Target, a Rieske domain-containing protein from Candidatus Marsarchaeota: MCTFVRVCSIDELEVDSPFHFERDGRHYIIVRKPYGVFALDGICTHEYAELWRGFVTDDVVTCPLHLSQFNIRTGEVVTPPAEQPLRVYSVEIRGGEVWADLG

Starting nanobody: DVQLVESGGGSVQAGGSLRLSCAASGKSLSDLLVGWFRQAPGKEREGVAAGNSILGFTYYADSVKGRFTVSLDNAENTVYLQMNSLKPEDTALYYCAARTNFGASTTRAGSYNYWGQGTQVTVSS

Computed backbone of the complex, before any changes:
Amino acid sequence: MCTFVRVCSIDELEVDSPFHFERDGRHYIIVRKPYGVFALDGICTHEYAELWRGFVTDDVVTCPLHLSQFNIRTGEVVTPPAEQPLRVYSVEIRGGEVWADLG
Amino acid sequence: DVQLVESGGGSVQAGGSLRLSCAASGKSLSDLLVGWFRQAPGKEREGVAAGNSILGFTYYADSVKGRFTVSLDNAENTVYLQMNSLKPEDTALYYCAARTNFGASTTRAGSYNYWGQGTQVTVSS
Repeated sequence: MCTFVRVCSIDELEVDSPFHFERDGRHYIIVRKPYGVFALDGICTHEYAELWRGFVTDDVVTCPLHLSQFNIRTGEVVTPPAEQPLRVYSVEIRGGEVWADLG
Repeated sequence: DVQLVESGGGSVQAGGSLRLSCAASGKSLSDLLVGWFRQAPGKEREGVAAGNSILGFTYYADSVKGRFTVSLDNAENTVYLQMNSLKPEDTALYYCAARTNFGASTTRAGSYNYWGQGTQVTVSS
């Protein structure tokens, strides 16, 4: 079932800077690129690192703890030690506000 | 639901110009990523240009860079494609397309949910 929630204003998103969002005890990152806006789980699947403290290069986010890398479009692991993908979430922009289907 | 209506196609000699329009209804243009696609006979549909005013984003295929310009008029809820220095190779059926998911591919036709009926552009030598 779709459950879109308001995350932030688009103006709060800096390109390639992972934005932290927390709702109902769950953590997410929002990544703005020139060509789109992506929402993913914010906790690394290896050892619970906080991905908003990592960094984005090209189409990947890099975990700050053991440098696992995930594709921001698909959530798939690009570089170990993580072995499980991140969930990705649909993002809409509504009147300049970022909304994500967090389910 | 979103509806898209293209206009402005026609016939022109090589070196000429045309301006295509895509009038959107159902959602504000700022809430959409809008793309232009074209399909020549016997070829696959290809992405030509795209844009969104909130992201400040424009995209152009290499084959049209410097000749085509996309612009968005939020007040008229209309997207334009200005096509200059037209070549016979630009002959195609041109489509306007839109999507609401900002995390999908800009250039893949399958990422777009809403499509116009197309407008024919014919460039003679």

The site centred on two target stretches of strand and loop, R32–F38 and S90–G96, plus helical I10. Numbering is sequential along each chain and follows no antibody scheme. Every structure and every effect on binding described here was computed, not measured.

In the nanobody's CDR1, D31 lay against target I93 and R94 and hydrogen-bonded to the G95 backbone. In CDR2, I54 met target I10 and I93, L55 met target G36, and F57 covered target P34 and Y35. In CDR3, T100 touched target E92, F102 rested on target E92 and I93 and made backbone-to-backbone hydrogen bonds with V37 and V91, and G103 bonded likewise to target V37. Each mutant was compared with the reference, the best design up to that point.

## L32Y and T106H

The mutant carrying L32Y and T106H scored below the starting design. Position 32 had no stable target contact as either residue. H106 newly reached target Y35, and binder L55 gained target I93, so the contacts did not explain the decline.

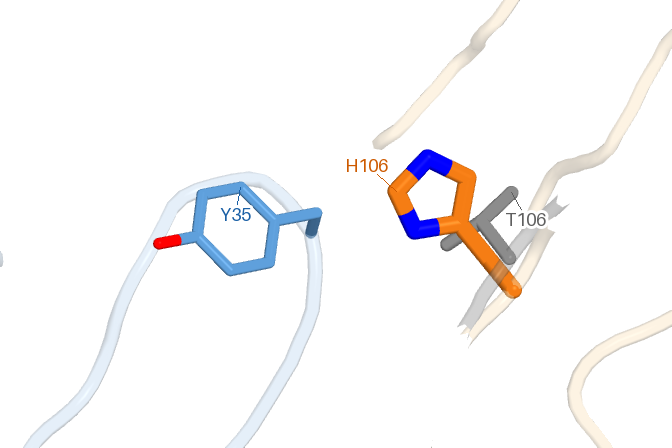
T106H beside target Y35, with the old side chain gray, the new one orange and the target blue. These views use one predicted model apiece and draw its polar contacts as dashes; some don't hold up in repeat predictions, and the text doesn't count them.

## T100P and F102L

T100P with F102L underperformed badly in silico. The original residues had engaged target V37, V91, E92 and I93, but the mutant could not be placed reliably. Proline may have distorted CDR3, or leucine may have filled the aromatic ring's space poorly.

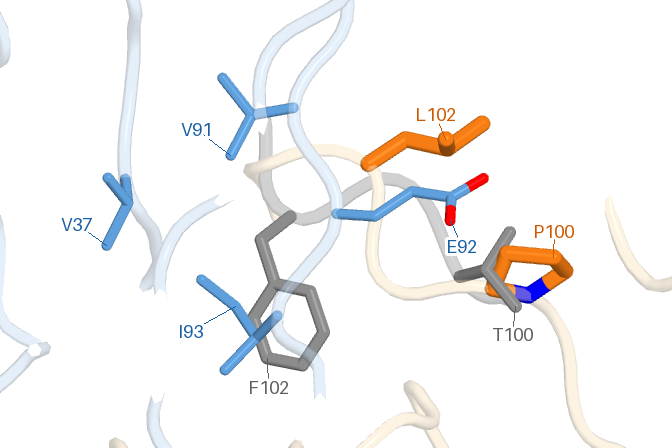
F102L and T100P with target V37, V91, E92 and I93.

## D31S and N101L

Together, D31S and N101L were expected to hurt greatly. D31 had contacted target I93–G95, while N101 only grazed target S90 and V91. No dependable complex emerged, possibly because serine removed a negative charge near target R94, though N101L may have contributed.

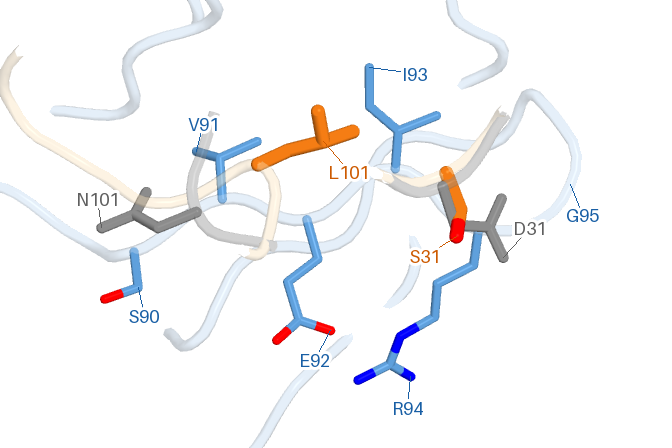
N101L and D31S, overlaid on the reference pose, with target S90–G95.

## F102V and G103K

F102V plus G103K scored far below the reference. Both original residues had bonded to the target backbone, and the mutant's placement was uncertain. Such bonds depend on loop shape, which a branched valine or the loss of a flexible glycine could have altered.

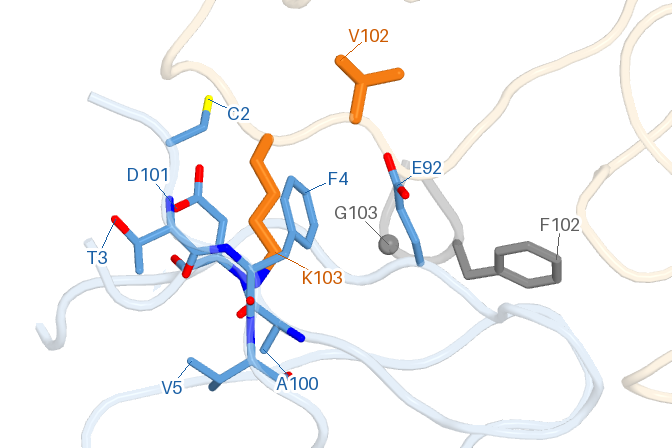
F102V and G103K, overlaid on the reference pose, with target C2–V5, E92, A100 and D101.

## F57W and N101S

Combining F57W with N101S underperformed in silico. Tryptophan covered the same target P34 and Y35 as phenylalanine, so its larger ring found no new partner. S101 still brushed target V91 but no longer S90. These small differences offered no clear explanation.

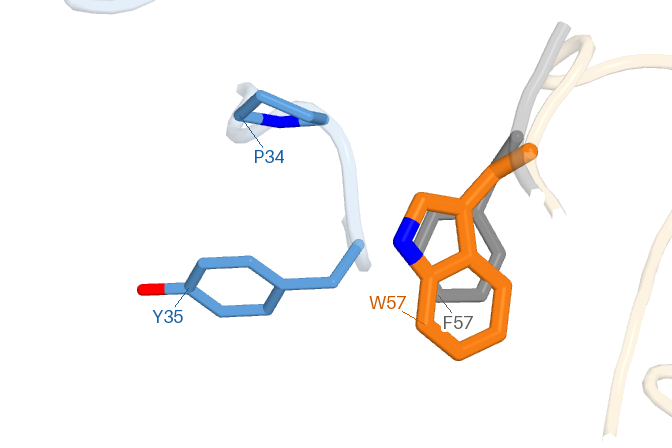
F57W with target P34 and Y35.

## L33F and T100S

The L33F and T100S mutant scored far above the starting design and became the reference. In CDR1, L33 had only skimmed target Y35, whereas F33 settled against it, plausibly because two aromatic rings can share a broad surface. S100 kept threonine's contact with target E92 and added a hydrogen bond to it, perhaps because the unbranched serine could orient more freely. Either mutation, or both, could have supplied the gain.

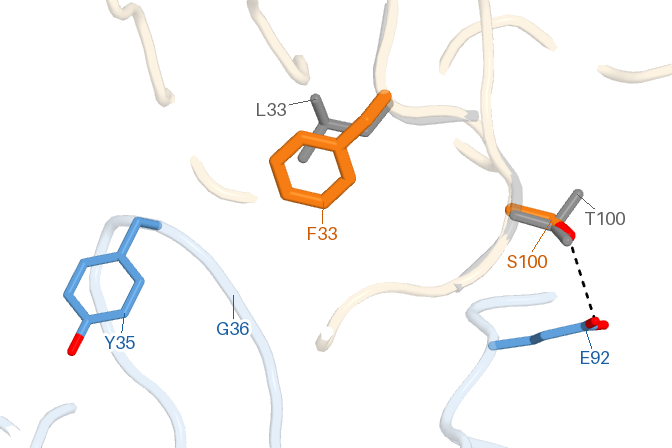
T100S and L33F with target Y35, G36 and E92.

## L55M and G103K

L55M with G103K fell far below the new reference in silico. There, L55 sat against target G36 and V37, and G103 lightly touched target V37, F38 and V91. The mutant had no trustworthy placement. As the second poor result involving G103K, it suggested little room for lysine, without clearing methionine.

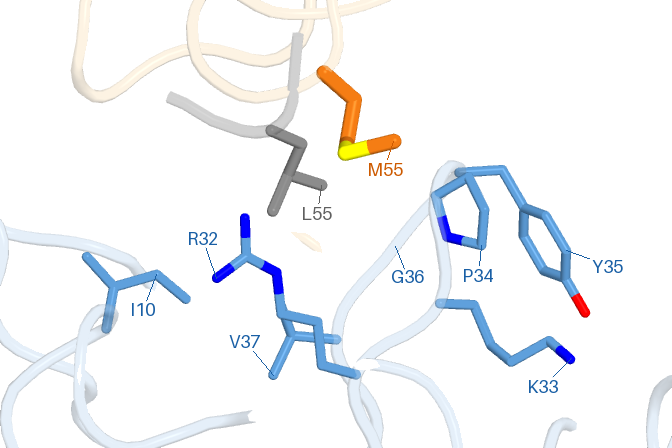
L55M, overlaid on the reference pose, with target I10 and R32–V37.

## K27V and D31Y

The pair K27V and D31Y was expected to hurt severely. K27 had been marginal to target E92, while D31 had held target I93–G95. The predicted arrangement became unreliable, perhaps because a bulky, neutral tyrosine suited that spot less than a compact acid.

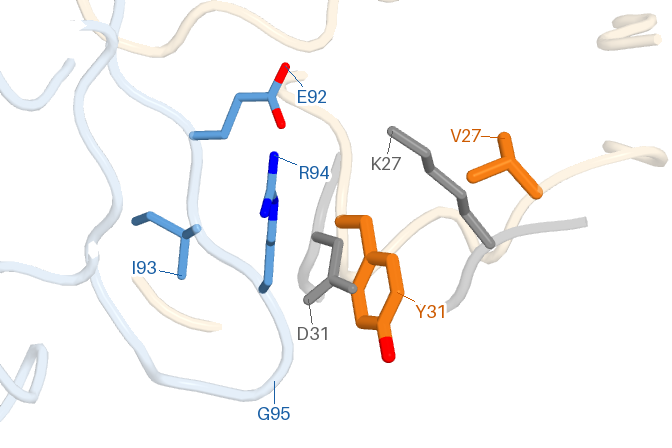
D31Y and K27V with target E92–G95.

## L32A and F33L

L32A, combined with the reversion F33L, scored far lower than the reference. Position 32 still lacked a steady partner, but L33 retained only a faint touch on target Y35, and binder S100 lost its hydrogen bond to target E92. Binder N101 gained target S90 and a bond to the V91 backbone. The result pointed to a useful ring at 33, although L32A could have disturbed CDR1 internally.

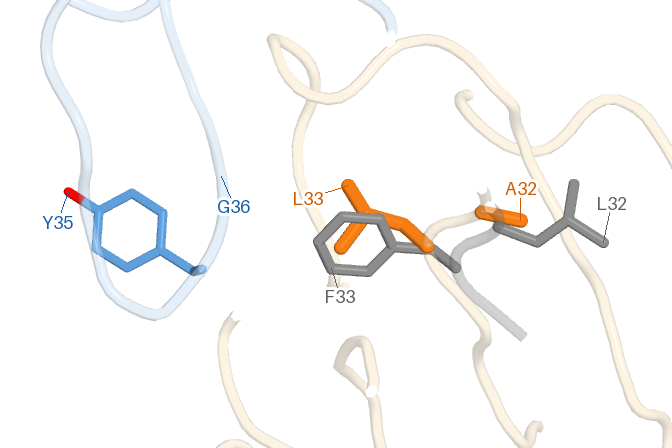
F33L and L32A with target Y35 and G36.

## I54E and N101S

With I54E and N101S, the nanobody underperformed by a wide margin in silico. I54 had made a hydrophobic contact with target I10, and N101 had just reached target S90 and V91. No convincing binding mode remained, and a charge facing the target's isoleucine was a plausible cause.

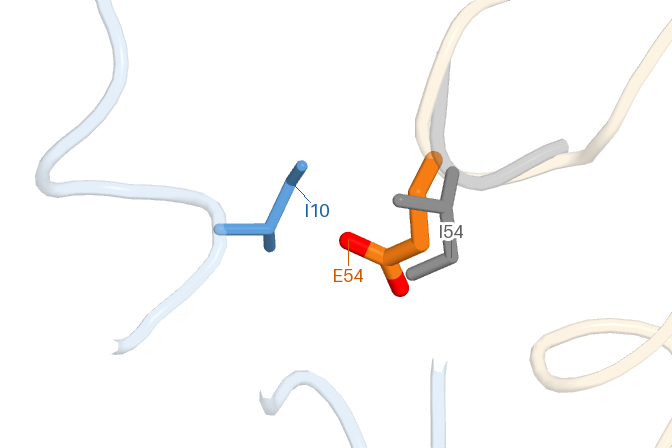
I54E with target I10.

## L55D and F57E

Introducing L55D and F57E was expected to do substantial harm. The original pair had covered target P34–V37, and the mutant could not be positioned with confidence. Carboxylates are costly to remove from water and probably made poor substitutes on this largely nonpolar patch.

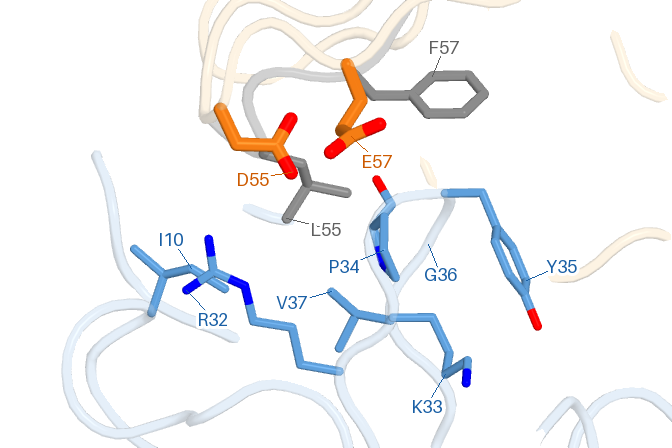
L55D and F57E, overlaid on the reference pose, with target I10 and R32–V37.

## F102N and T106F

F102N alongside T106F scored far beneath the reference. Besides its backbone bonds, F102 had lain against target V37, E92 and I93, whereas T106 scarcely met target Y35. The complex became uncertain, perhaps because a small polar amide could not replace the ring at 102.

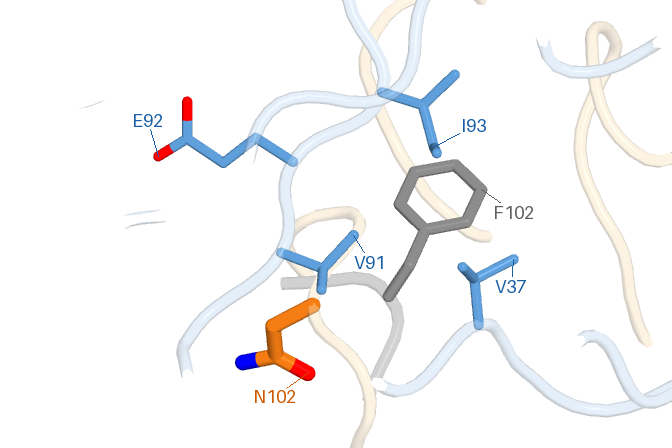
F102N with target V37, V91, E92 and I93.

## D31R and F33L

The D31R and F33L mutant underperformed heavily in silico. Where aspartate had contacted target I93–G95, arginine put a positive charge near target R94, and L33 again made little contact with target Y35. Binder I54 shifted from target I10 to I93, F102 lost its packing with target V37, and N101 gained target S90 and V91. Repulsion and the missing ring may both have mattered.

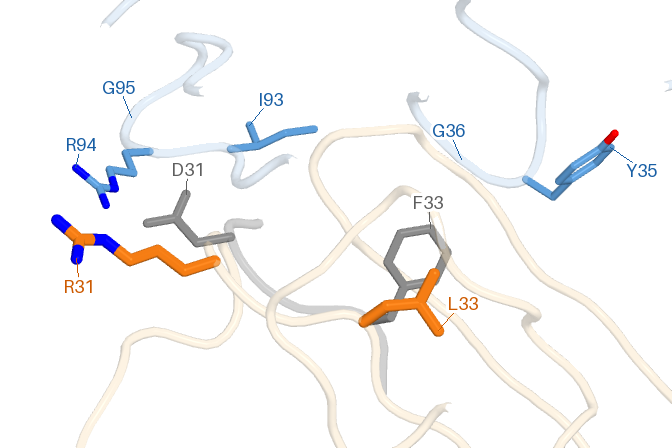
D31R and F33L with target Y35, G36 and I93–G95.

## D31L and L55I

D31L and L55I together scored far below the reference. Contacts from D31 to target I93–G95 and from L55 to target G36 and V37 gave way to an ill-defined complex. Losing the acid seemed the likelier cause, though isoleucine's different branching could also have interfered.

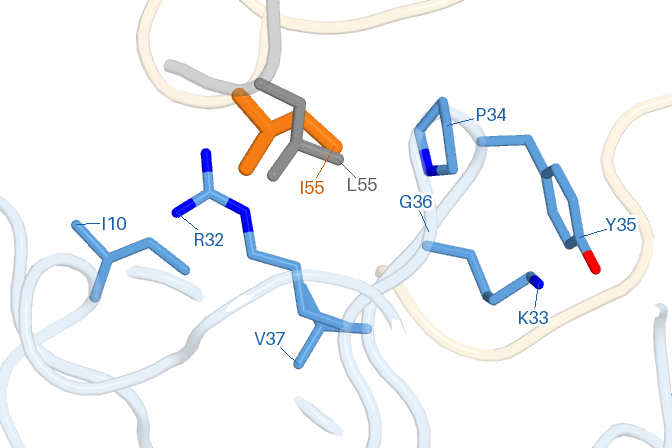
L55I with target I10 and R32–V37.

## K27N and F102N

Pairing K27N with F102N was expected to hurt sharply. K27 had hardly reached target E92, while F102 had bridged both target stretches, and the mutant found no reliable orientation. F102N had now fared poorly with two different partners, strengthening the inference that phenylalanine mattered.

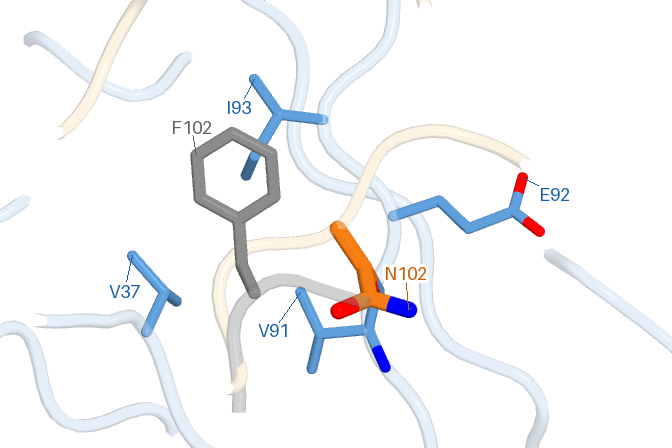
F102N among target V37, V91, E92 and I93.

## R99L and N113D

R99L with N113D outperformed the reference in silico, and both mutations were kept. Neither CDR3 position had a steady target contact before or after. Elsewhere, binder N101 gained target S90 and a hydrogen bond to the V91 backbone, while F57 lost target Y35 and S100 lost its bond to target E92. A change in loop shape or net charge might have helped, but the contacts did not settle it, since the same N101 gains had appeared in poorer mutants.

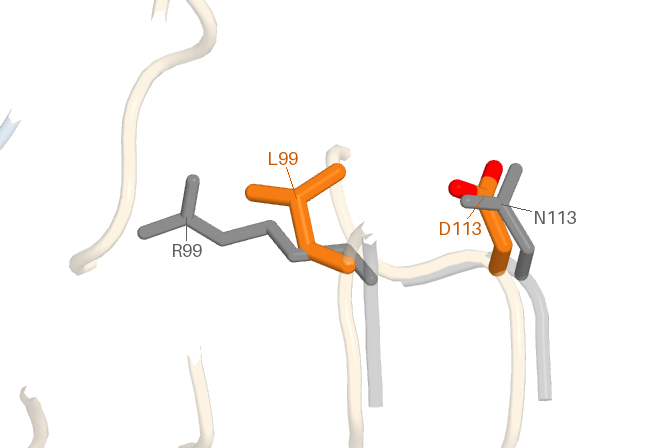
R99L and N113D in the nanobody.

## The final design

The best design carried L33F, R99L, T100S and N113D. It scored far above the start and had a confidently predicted interface.

Final sequence: DVQLVESGGGSVQAGGSLRLSCAASGKSLSDLFVGWFRQAPGKEREGVAAGNSILGFTYYADSVKGRFTVSLDNAENTVYLQMNSLKPEDTALYYCAALSNFGASTTRAGSYDYWGQGTQVTVSS

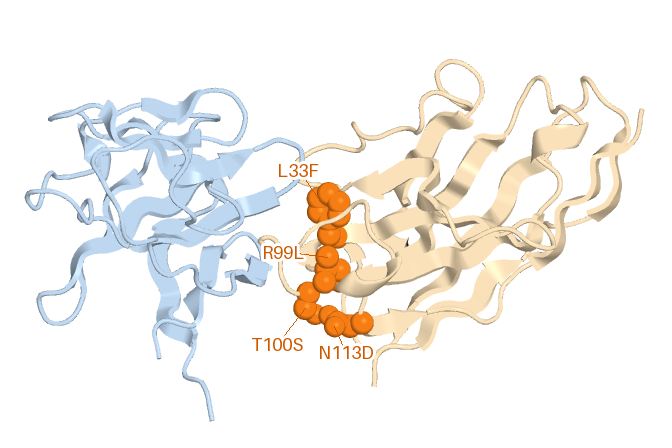
The final complex, with the target pale blue, the binder pale orange and side chains that differ from the start as orange spheres.

## What the predictions favored

Because mutations came in pairs, preferences at single positions remained inferences. The predictions favored a compact acid at binder position 31, beside target R94 and G95, and an aromatic ring at 33 against target Y35. In CDR2, they favored aliphatic I54 on target I10 and L55 on target R32, G36 and V37. In CDR3, small polar S100 met target E92 and N101 met target S90 and V91, while aromatic F102 and flexible G103 paired with the target backbone. Away from the interface, L99 and D113 were favored as a pair.

The changes to avoid, on this evidence, were replacing D31 or F102, returning position 33 to leucine, putting acids on the hydrophobic CDR2 face, and introducing proline at 100 or lysine at 103.